User: The target is the bacterial probable endolytic peptidoglycan transglycosylase RlpA.

Target sequence: MIKHASKLLPFLLLALFASGCSSSSSKNPTAATDSYYQTGIASWYGGEYHGQPTASGEIFNKNAMTAAHRDLPFDTWIQVYNLENGYKIRVRINDRGPFVEGRIIDLSERAAEELGMKIAGLAQVGIEIVSGP

Starting minibinder sequence: DINKYNYMPSLKFLYEQFLKNKEEGGRKELLKLVEEEVNGFIERYEKQYEKLKDSEDEFDKPGAKALKKIIKFLYSFRKKVRKEIAQ

The predicted pose of the binder on its target:
């Protein structure tokens, strides 16, 4: 745990990727409800971030279909399912965060609007990896 | 101060862990993580700045200006981190 903390923290992450904790076959997504890469709470960026750099260096555009994730490589495409209303969207990872327990993704304003969660501000979501960079 | 740049939360998180850690061995390891993260931001931000500095897109121009300012801060901050590691 402690020895190699630097590489482990950001991608430790990989172990998660490898497994889904309780299932030995998590690397082969075969069951619809068990195939989410991750579930948790989504939120979205306020407008004050528009025009500011993201962690990737790309400038945040509130009107683009993008999101922040703690560990997924930049330019990964994911599908985000709103588990409360049944909507789904595709977004590209261009930023890091959130670093709040239970929150797994911060969406652009447009992405939140299209996912039907902008007014509520938060939504329970599942995410599925569509393609890598 | 790193708190001025809210869009680098991974870096803020690591540096906050360093500030909270009172164990001597763990503190230096955390600072090395901070330096690695700063190096990553510098690399990505300089690459993006080079792409945007000559762009005709009006959205890109303020972004390039912001990147230049932040890159300057990151170099200064890295110098401080490296000094603390050497102690």
């Amino acid at each position: 745990m402690i020895k190699h903390a630097s590489k482990l923290l950001p991608f430790l992450l990989l172990a998660l990727f490898a497994s889904g904790c309780s299932s030995s076959s998590s690397k082969n997504p075969t069951a619809a409800t068990d195939s989410y890469y991750q579930t948790g709470i989504a939120s979205w960026y306020g407008g004050e971030y528009h025009g500011q750099p993201t962690a990737s260096g790309e400038i945040f555009n509130k009107n683009a279909m993008t999101a922040a994730h703690r560990d997924l490589p930049f330019d990964t495409w994911i599908q985000v399912y709103n588990l409360e209303n049944g909507y789904k969207i595709r977004v590209r990872i261009n930023d890091r965060g959130p670093f709040v327990e239970g929150r797994i993704i911060d969406l652009s304003e447009r992405a939140a609007e299209e996912l039907g969660m902008k007014i509520a501000g938060l939504a329970q979501v599942g995410i599925e990896i569509v393609s890598g960079p | 101060d790193i708190n001025k740049y809210n869009y680098m939360p991974s870096l803020k998180f690591l540096y906050e862990q360093f500030l909270k850690n009172k164990e001597e061995g763990g503190r230096k390891e955390l600072l090395k993580l901070v330096e690695e993260e700063v190096n990553g931001f510098i690399e990505r931000y300089e690459k993006q700045y080079e792409k945007l500095k000559d762009s005709e897109d009006e959205f890109d121009k303020p972004g390039a200006k912001a990147l230049k300012k932040i890159i300057k801060f990151l170099y200064s901050f890295r110098k401080k981190v490296r000094k603390e590691i050497a102690q």

Advisor: All structures and binding effects here are computed, not measured, and may be mistaken.

User: The first step is G63W in the binder. What does it do?

Advisor: Gly63, in helix 3, only grazes the target's Gly51 and Ile59. The mutation is predicted to impair binding severely. The variant cannot be placed reliably on the target, probably because a spot that fits glycine has no room for an indole ring. The starting sequence remains the working design.

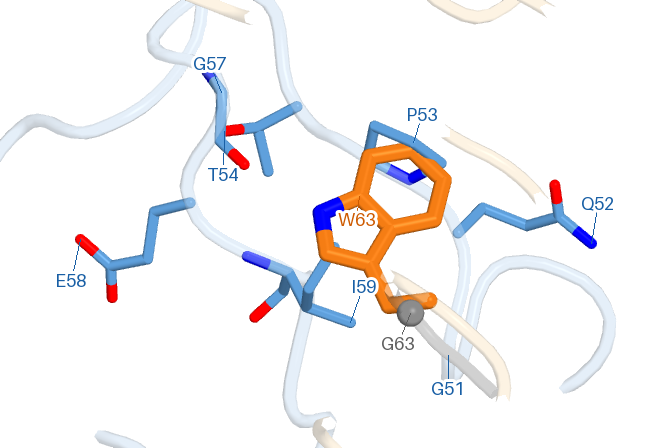
G63W laid onto the earlier pose near target Gly51 and Ile59, with the old residue gray, the new one orange and the target's residues blue. Dashes in these pictures mark polar contacts in a single prediction; the discussion ignores those that don't recur across predictions.

User: What about L33Q together with Y45S?

Advisor: Both sit in helix 2. Leu33 rests against target Ala5 and Ser6, while the binder's Tyr45 covers target Pro53, Thr54, Ala55 and Gly57 and hydrogen-bonds to the Thr54 backbone. Computed binding goes down, and the pair is dropped. No dependable complex emerges. Both mutations give up hydrophobic surface, so either could be responsible.

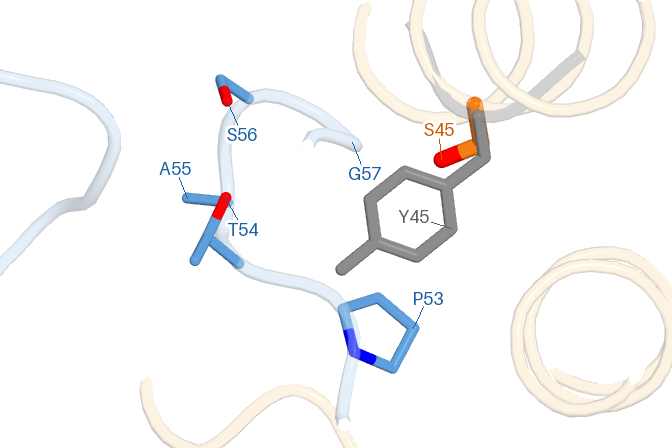
Y45S laid onto the earlier pose, beside target Pro53 through Gly57.

User: How do E29H and A66L fare?

Advisor: Glu29 in helix 2 brushes target Ile2 through Ala5, and Ala66 in helix 3 touches target Pro53. The pair is predicted to be neutral and is not kept. His29 finds no lasting partner, Leu66 still meets Pro53, and the binder's Tyr45 loses target Ala55. The larger leucine seems to reach nothing new.

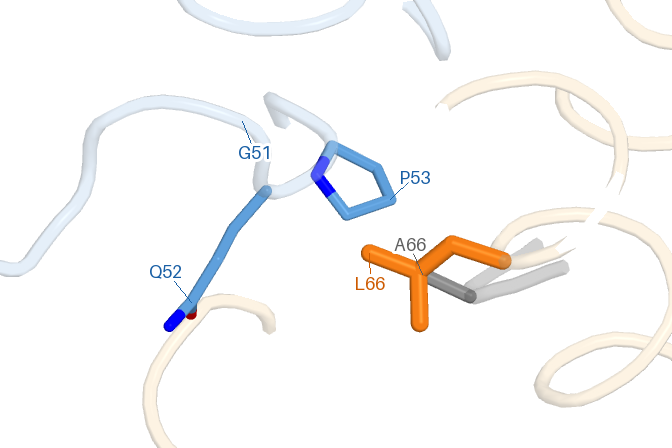
A66L with target Gly51, Gln52 and Pro53.

User: And R44I with Y45T?

Advisor: Arg44, in helix 2, hydrogen-bonds to the backbone of target Ala55 and lies against Ser56 and Phe74, next to the stretch that the binder's Tyr45 covers. This variant is predicted to bind far more weakly and is discarded. Its placement is uncertain. Short, branched side chains probably cannot reach the target backbone, and they also suit a helix less well.

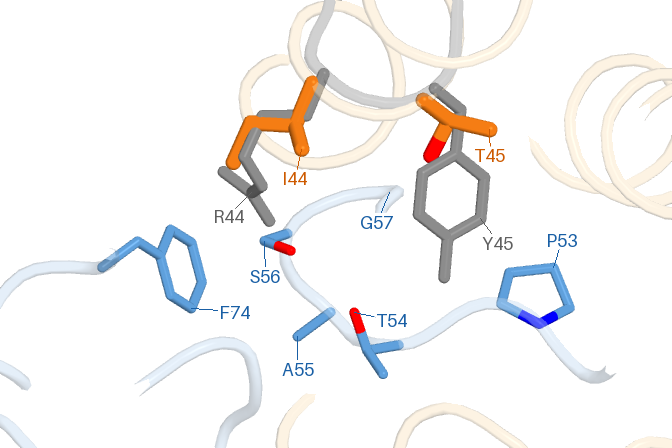
R44I and Y45T overlaid on the earlier pose, with target Pro53 through Gly57 and Phe74.

User: What happens with E36Q?

Advisor: Glu36 in helix 2 makes only glancing contact with target Ser6. The mutation is predicted to diminish binding, so glutamate stays. No clear binding mode is found for the variant. The lost negative charge may matter, but so faint a contact does not explain the result.

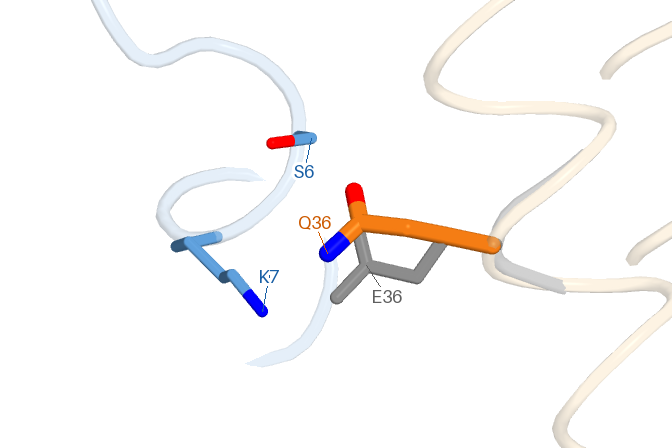
E36Q overlaid on the earlier pose, near target Ser6 and Lys7.

User: What does R44T do alone?

Advisor: It replaces the arginine that reaches target Ala55, Ser56 and Phe74. This step is predicted to be strongly deleterious and is rejected. The complex is no longer well defined, even with the binder's Tyr45 intact. That suggests arginine's length and its hydrogen bond to the backbone matter in their own right.

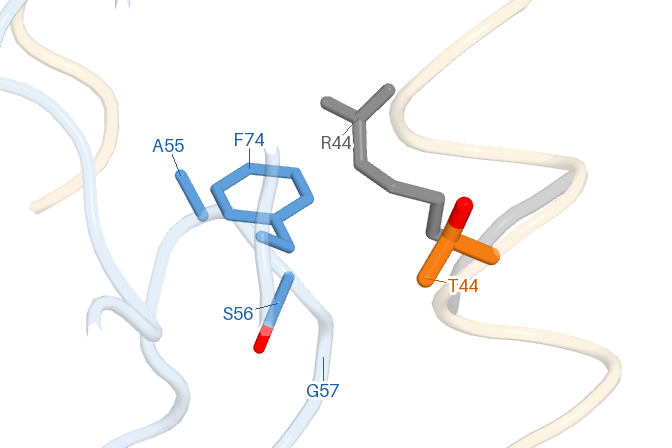
R44T laid onto the earlier pose, with target Ala55, Ser56, Gly57 and Phe74.

User: How about Q48K?

Advisor: Gln48, a turn further along helix 2, lies against target Gly57 and Glu58. Computed binding goes down sharply, and glutamine is retained. Lysine might look like a partner for Glu58, but the variant has no trustworthy pose to support a salt bridge. A neutral amide may simply fit this spot better than a positive charge.

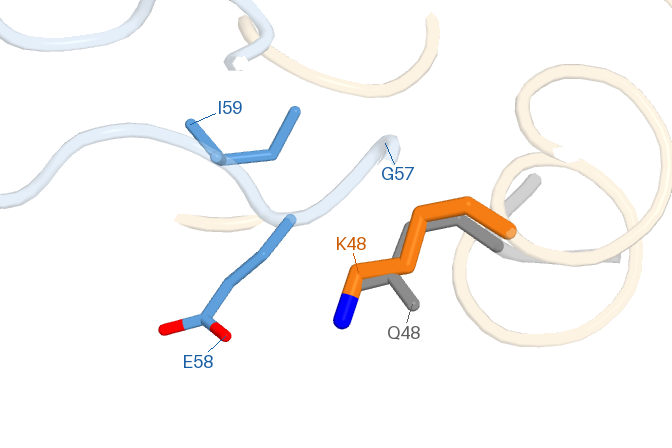
Q48K with target Gly57, Glu58 and Ile59.

User: What comes of Y7F plus R27D?

Advisor: Both are in binder loops. Tyr7 leans on target Gln52 and Pro53, while Arg27 has no consistent target contact. The pair is predicted to boost binding greatly, and this becomes the working design. The binder shifts, leaving Phe7 just brushing target Tyr49 and Asp27 without a partner. Binder Ser10 gains target Arg96, while binder Tyr45 and Gln48 lose target Ala55 and Glu58, respectively. Removing the hydroxyl may allow a better seating, or the charge reversal may help from a distance; their effects cannot be separated.

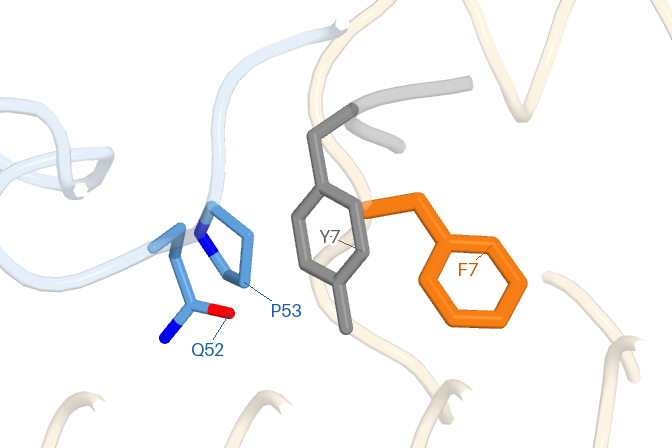
Y7F with target Gln52 and Pro53.

User: On that background, what does F59I do?

Advisor: The binder's Phe59, in helix 3, contacts target His50, Ile59 and Asn61. The mutation is predicted to impair binding and is left out. The new isoleucine meets target Gly51 and Ile59, the pose moves, and binder Ser10 loses target Arg96. A broad ring probably spans this patch better than a compact branched chain.

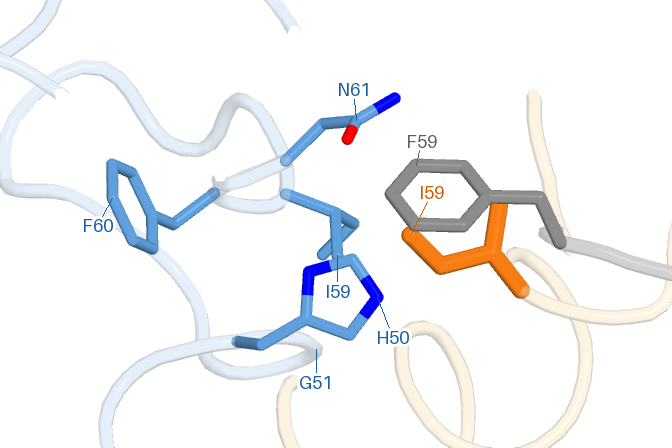
F59I among target His50, Gly51, Ile59, Phe60 and Asn61.

User: And M8W?

Advisor: In the working design, the loop residue Met8 nestles among the target's Tyr45, Tyr49, Gln52, Thr54 and Phe60. With tryptophan, the design is predicted to bind much more weakly, so methionine stays. Trp8 contacts target Thr54 and Asp95, away from the aromatic cluster. Binder Phe13 and Leu30 pick up target Phe11 and Leu8, respectively, apparently without compensating. Flexible methionine likely fits where a rigid indole cannot.

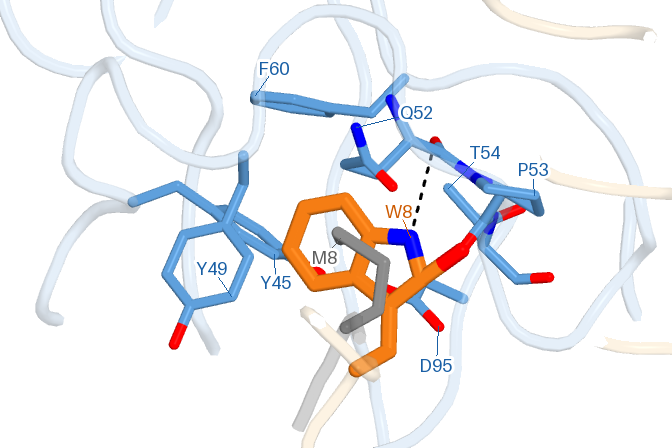
M8W with target Tyr45, Tyr49, Gln52, Thr54, Phe60 and Asp95.

User: What if R44L and Q48R are combined?

Advisor: Arg44 still bonds to the target's Ala55 backbone and touches Ser56 and Phe74, while binder Gln48 rests on target Gly57. The combination is predicted to be highly deleterious and is set aside. No reliable arrangement with the target is found. An arginine one turn away apparently cannot stand in for Arg44, though either mutation could do the damage.

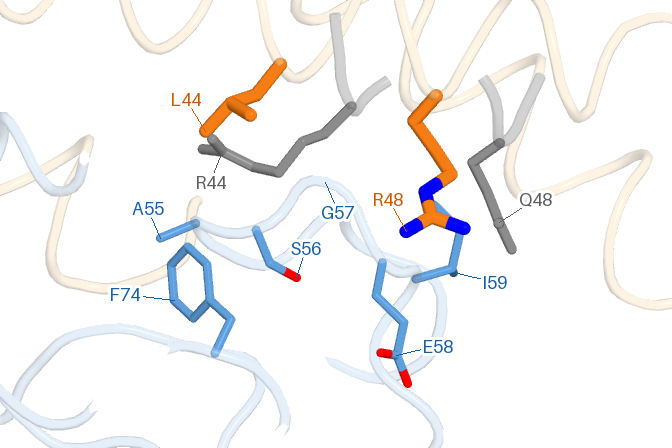
R44L and Q48R with target Ala55 through Ile59 and Phe74.

User: What is the effect of L67F?

Advisor: Leu67 in helix 3 sits against target Pro53 and Ile59. Computed binding goes down steeply, so leucine is kept. Phe67 holds those partners and adds target Gly57, but binder Leu52 loses target Ile59, and binder Phe59 loses target His50 and Asn61. The larger ring seems to prop its neighbours off the surface.

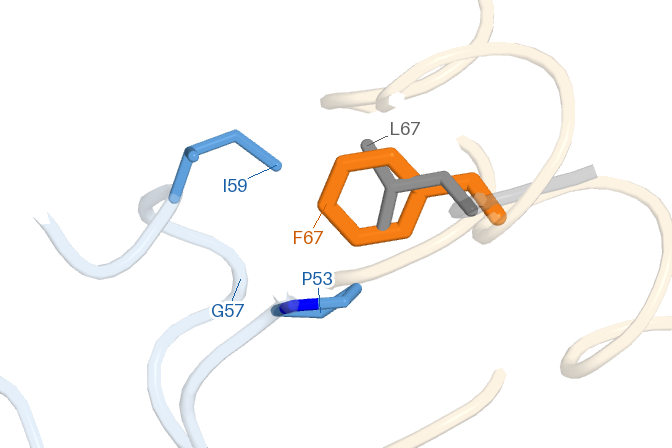
L67F with target Pro53, Gly57 and Ile59.

User: How does N21I turn out?

Advisor: Asn21, in helix 1, has no regular contact with the target. The mutation is predicted to improve binding and joins the working design. Ile21 only skims target Leu14, which is little to explain the gain. Replacing asparagine, a polar residue and a poor helix former, may steady helix 1 or suit the hydrophobic target segment nearby.

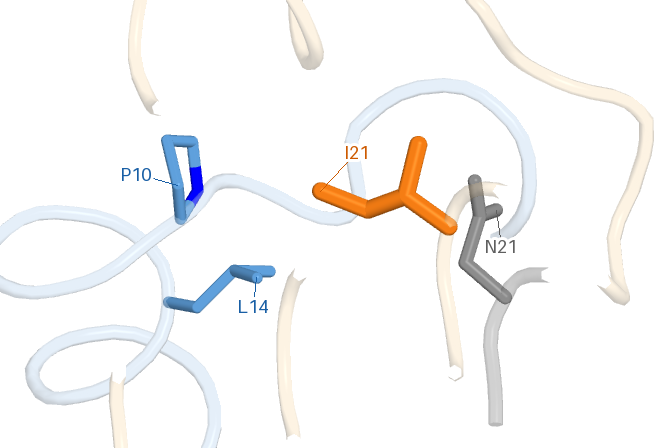
N21I with target Pro10 and Leu14.

User: What about I70A?

Advisor: Ile70 in helix 3 presses against target Pro53. The alanine variant is predicted to bind more tightly and is carried forward. Ala70 hardly reaches Pro53, so added contact is not the reason. Less bulk may ease crowding around the proline, and alanine also favors a helix.

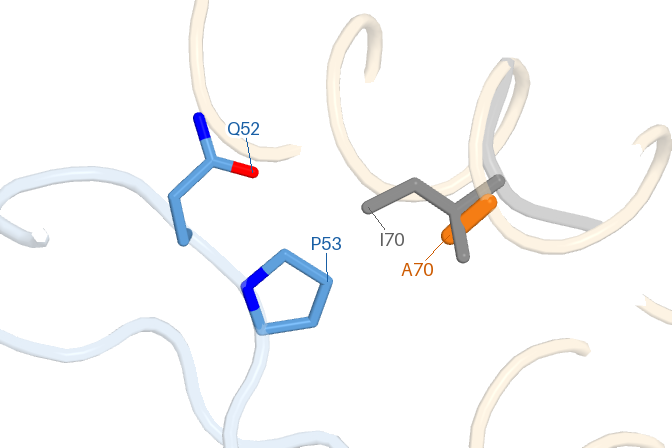
I70A with target Gln52 and Pro53.

User: What does F13W change?

Advisor: Phe13 in helix 1 contacts target Pro10, Phe11 and Phe99. Computed binding stays about level, and phenylalanine remains. Trp13 keeps Phe11 and Phe99 but loses Pro10. This site seems to accept either aromatic ring without rewarding the larger one.

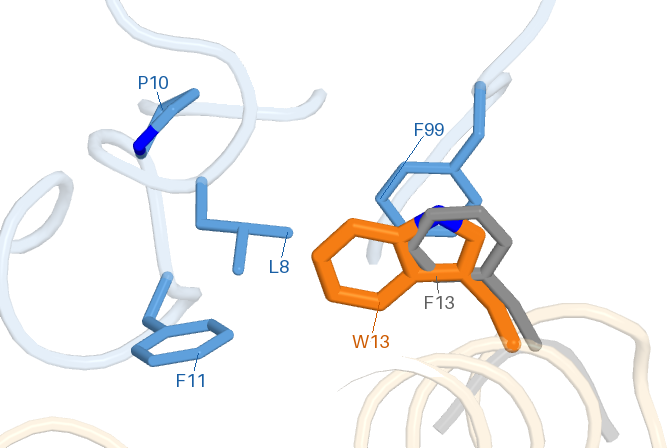
F13W with target Leu8, Pro10, Phe11 and Phe99.

User: And I21A?

Advisor: In the current working design, Ile21 lies against target Leu9. This step is predicted to be neutral, so isoleucine stays. Ala21 has no stable target contact, while binder Leu33 gains target Leu13. Since alanine does about as well, the earlier gain may owe more to removing asparagine than to isoleucine's packing.

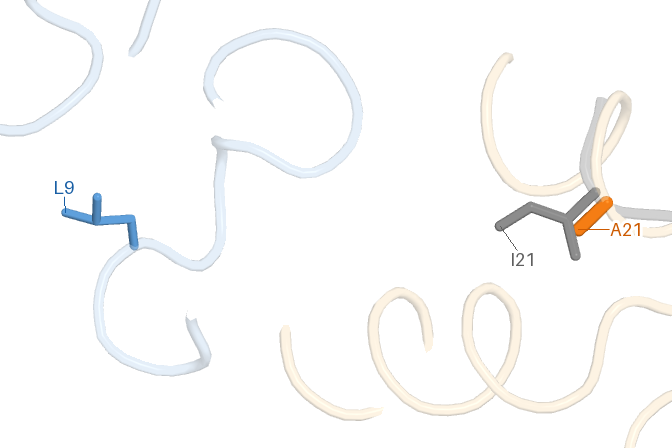
I21A beside target Leu9.

User: How does Q17L fare?

Advisor: Gln17, also in helix 1, touches target Leu9. Predicted binding is essentially unchanged, and the mutation is not adopted. Leu17 meets target Phe11 instead, while binder Glu37 loses that same residue. It looks like an even exchange of contacts.

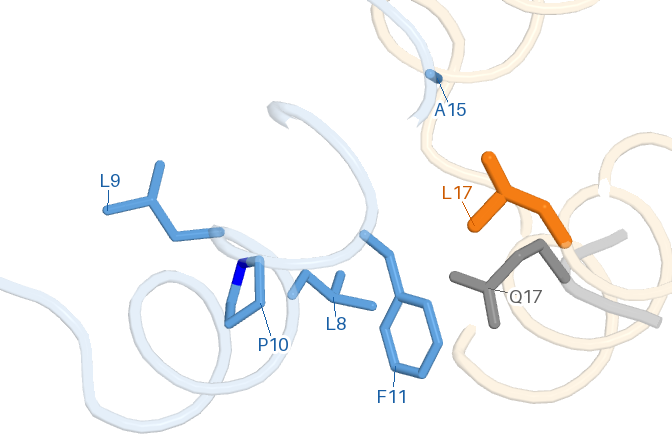
Q17L with target Leu8 through Phe11 and Ala15.

User: What do N6P and Y45F do together?

Advisor: The loop residue Asn6 hydrogen-bonds to the backbone of target Glu48. The binder's Tyr45 bonds to the backbone of target Pro53 and Thr54 and lies against both, as well as Gly57. The pair is predicted to diminish binding and is not kept. Pro6 touches target Gln52, and Phe45 keeps the ring's contacts and adds target Ala55, but neither makes the hydrogen bonds. Their loss is the likely cost, though each mutation's share is unknown.

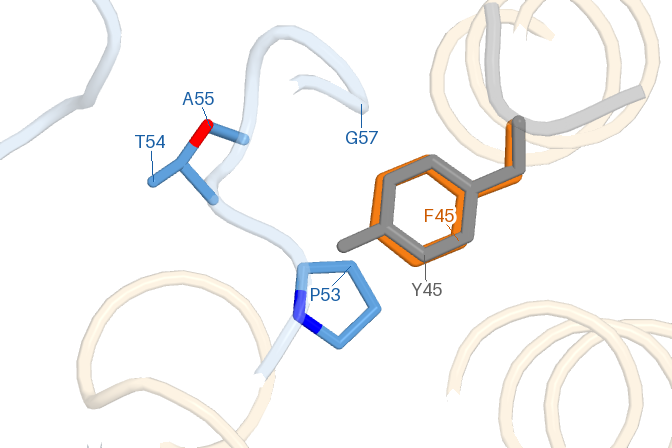
Y45F with target Pro53, Thr54, Ala55 and Gly57.

User: Which design comes out best overall?

Advisor: The one carrying Y7F, N21I, R27D and I70A. It is predicted to bind far more tightly than the start, and its interface is modelled with confidence.

Its sequence is: DINKYNFMPSLKFLYEQFLKIKEEGGDKELLKLVEEEVNGFIERYEKQYEKLKDSEDEFDKPGAKALKKAIKFLYSFRKKVRKEIAQ

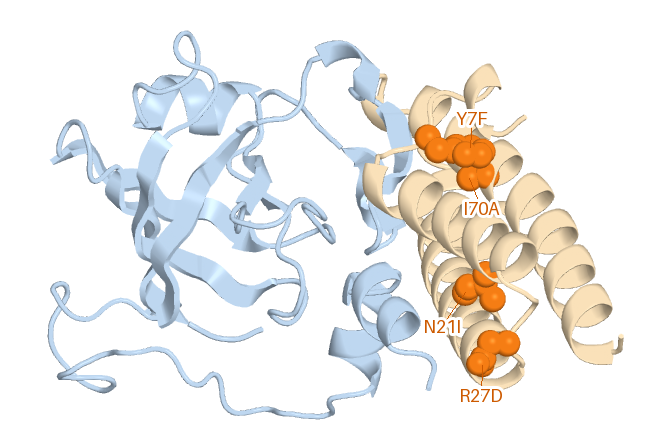
The whole final complex, with the target pale blue, the binder pale orange and the side chains that differ from the start as orange spheres.

User: So what does this target want from a binder?

Advisor: The predictions favor hydrogen bonds to the target's backbone from Pro53 to Ala55, surrounded by closely fitted packing. In the binder, that means a long hydrogen-bond donor at Arg44, a ring with a hydroxyl at Tyr45 and a neutral amide at Gln48. Around target Ile59, they favor the binder's aromatic Phe59 and medium-sized Leu67, with Leu52 alongside. Flexible Met8 suits the cluster formed by the target's Tyr45, Tyr49 and Phe60.

They also favor a small side chain at binder position 70, and Phe7 with Asp27, which are assessed only as a pair. Helix 1 appears more forgiving, accepting phenylalanine or tryptophan at 13, glutamine or leucine at 17, and isoleucine or alanine at 21.

The predictions argue against bulky rings at binder positions 8, 63 and 67, shorter side chains at 44, 45 and 59, a positive charge at 48, and glutamine in place of Glu36. Extra bulk appears especially costly where it displaces contacts that already fit.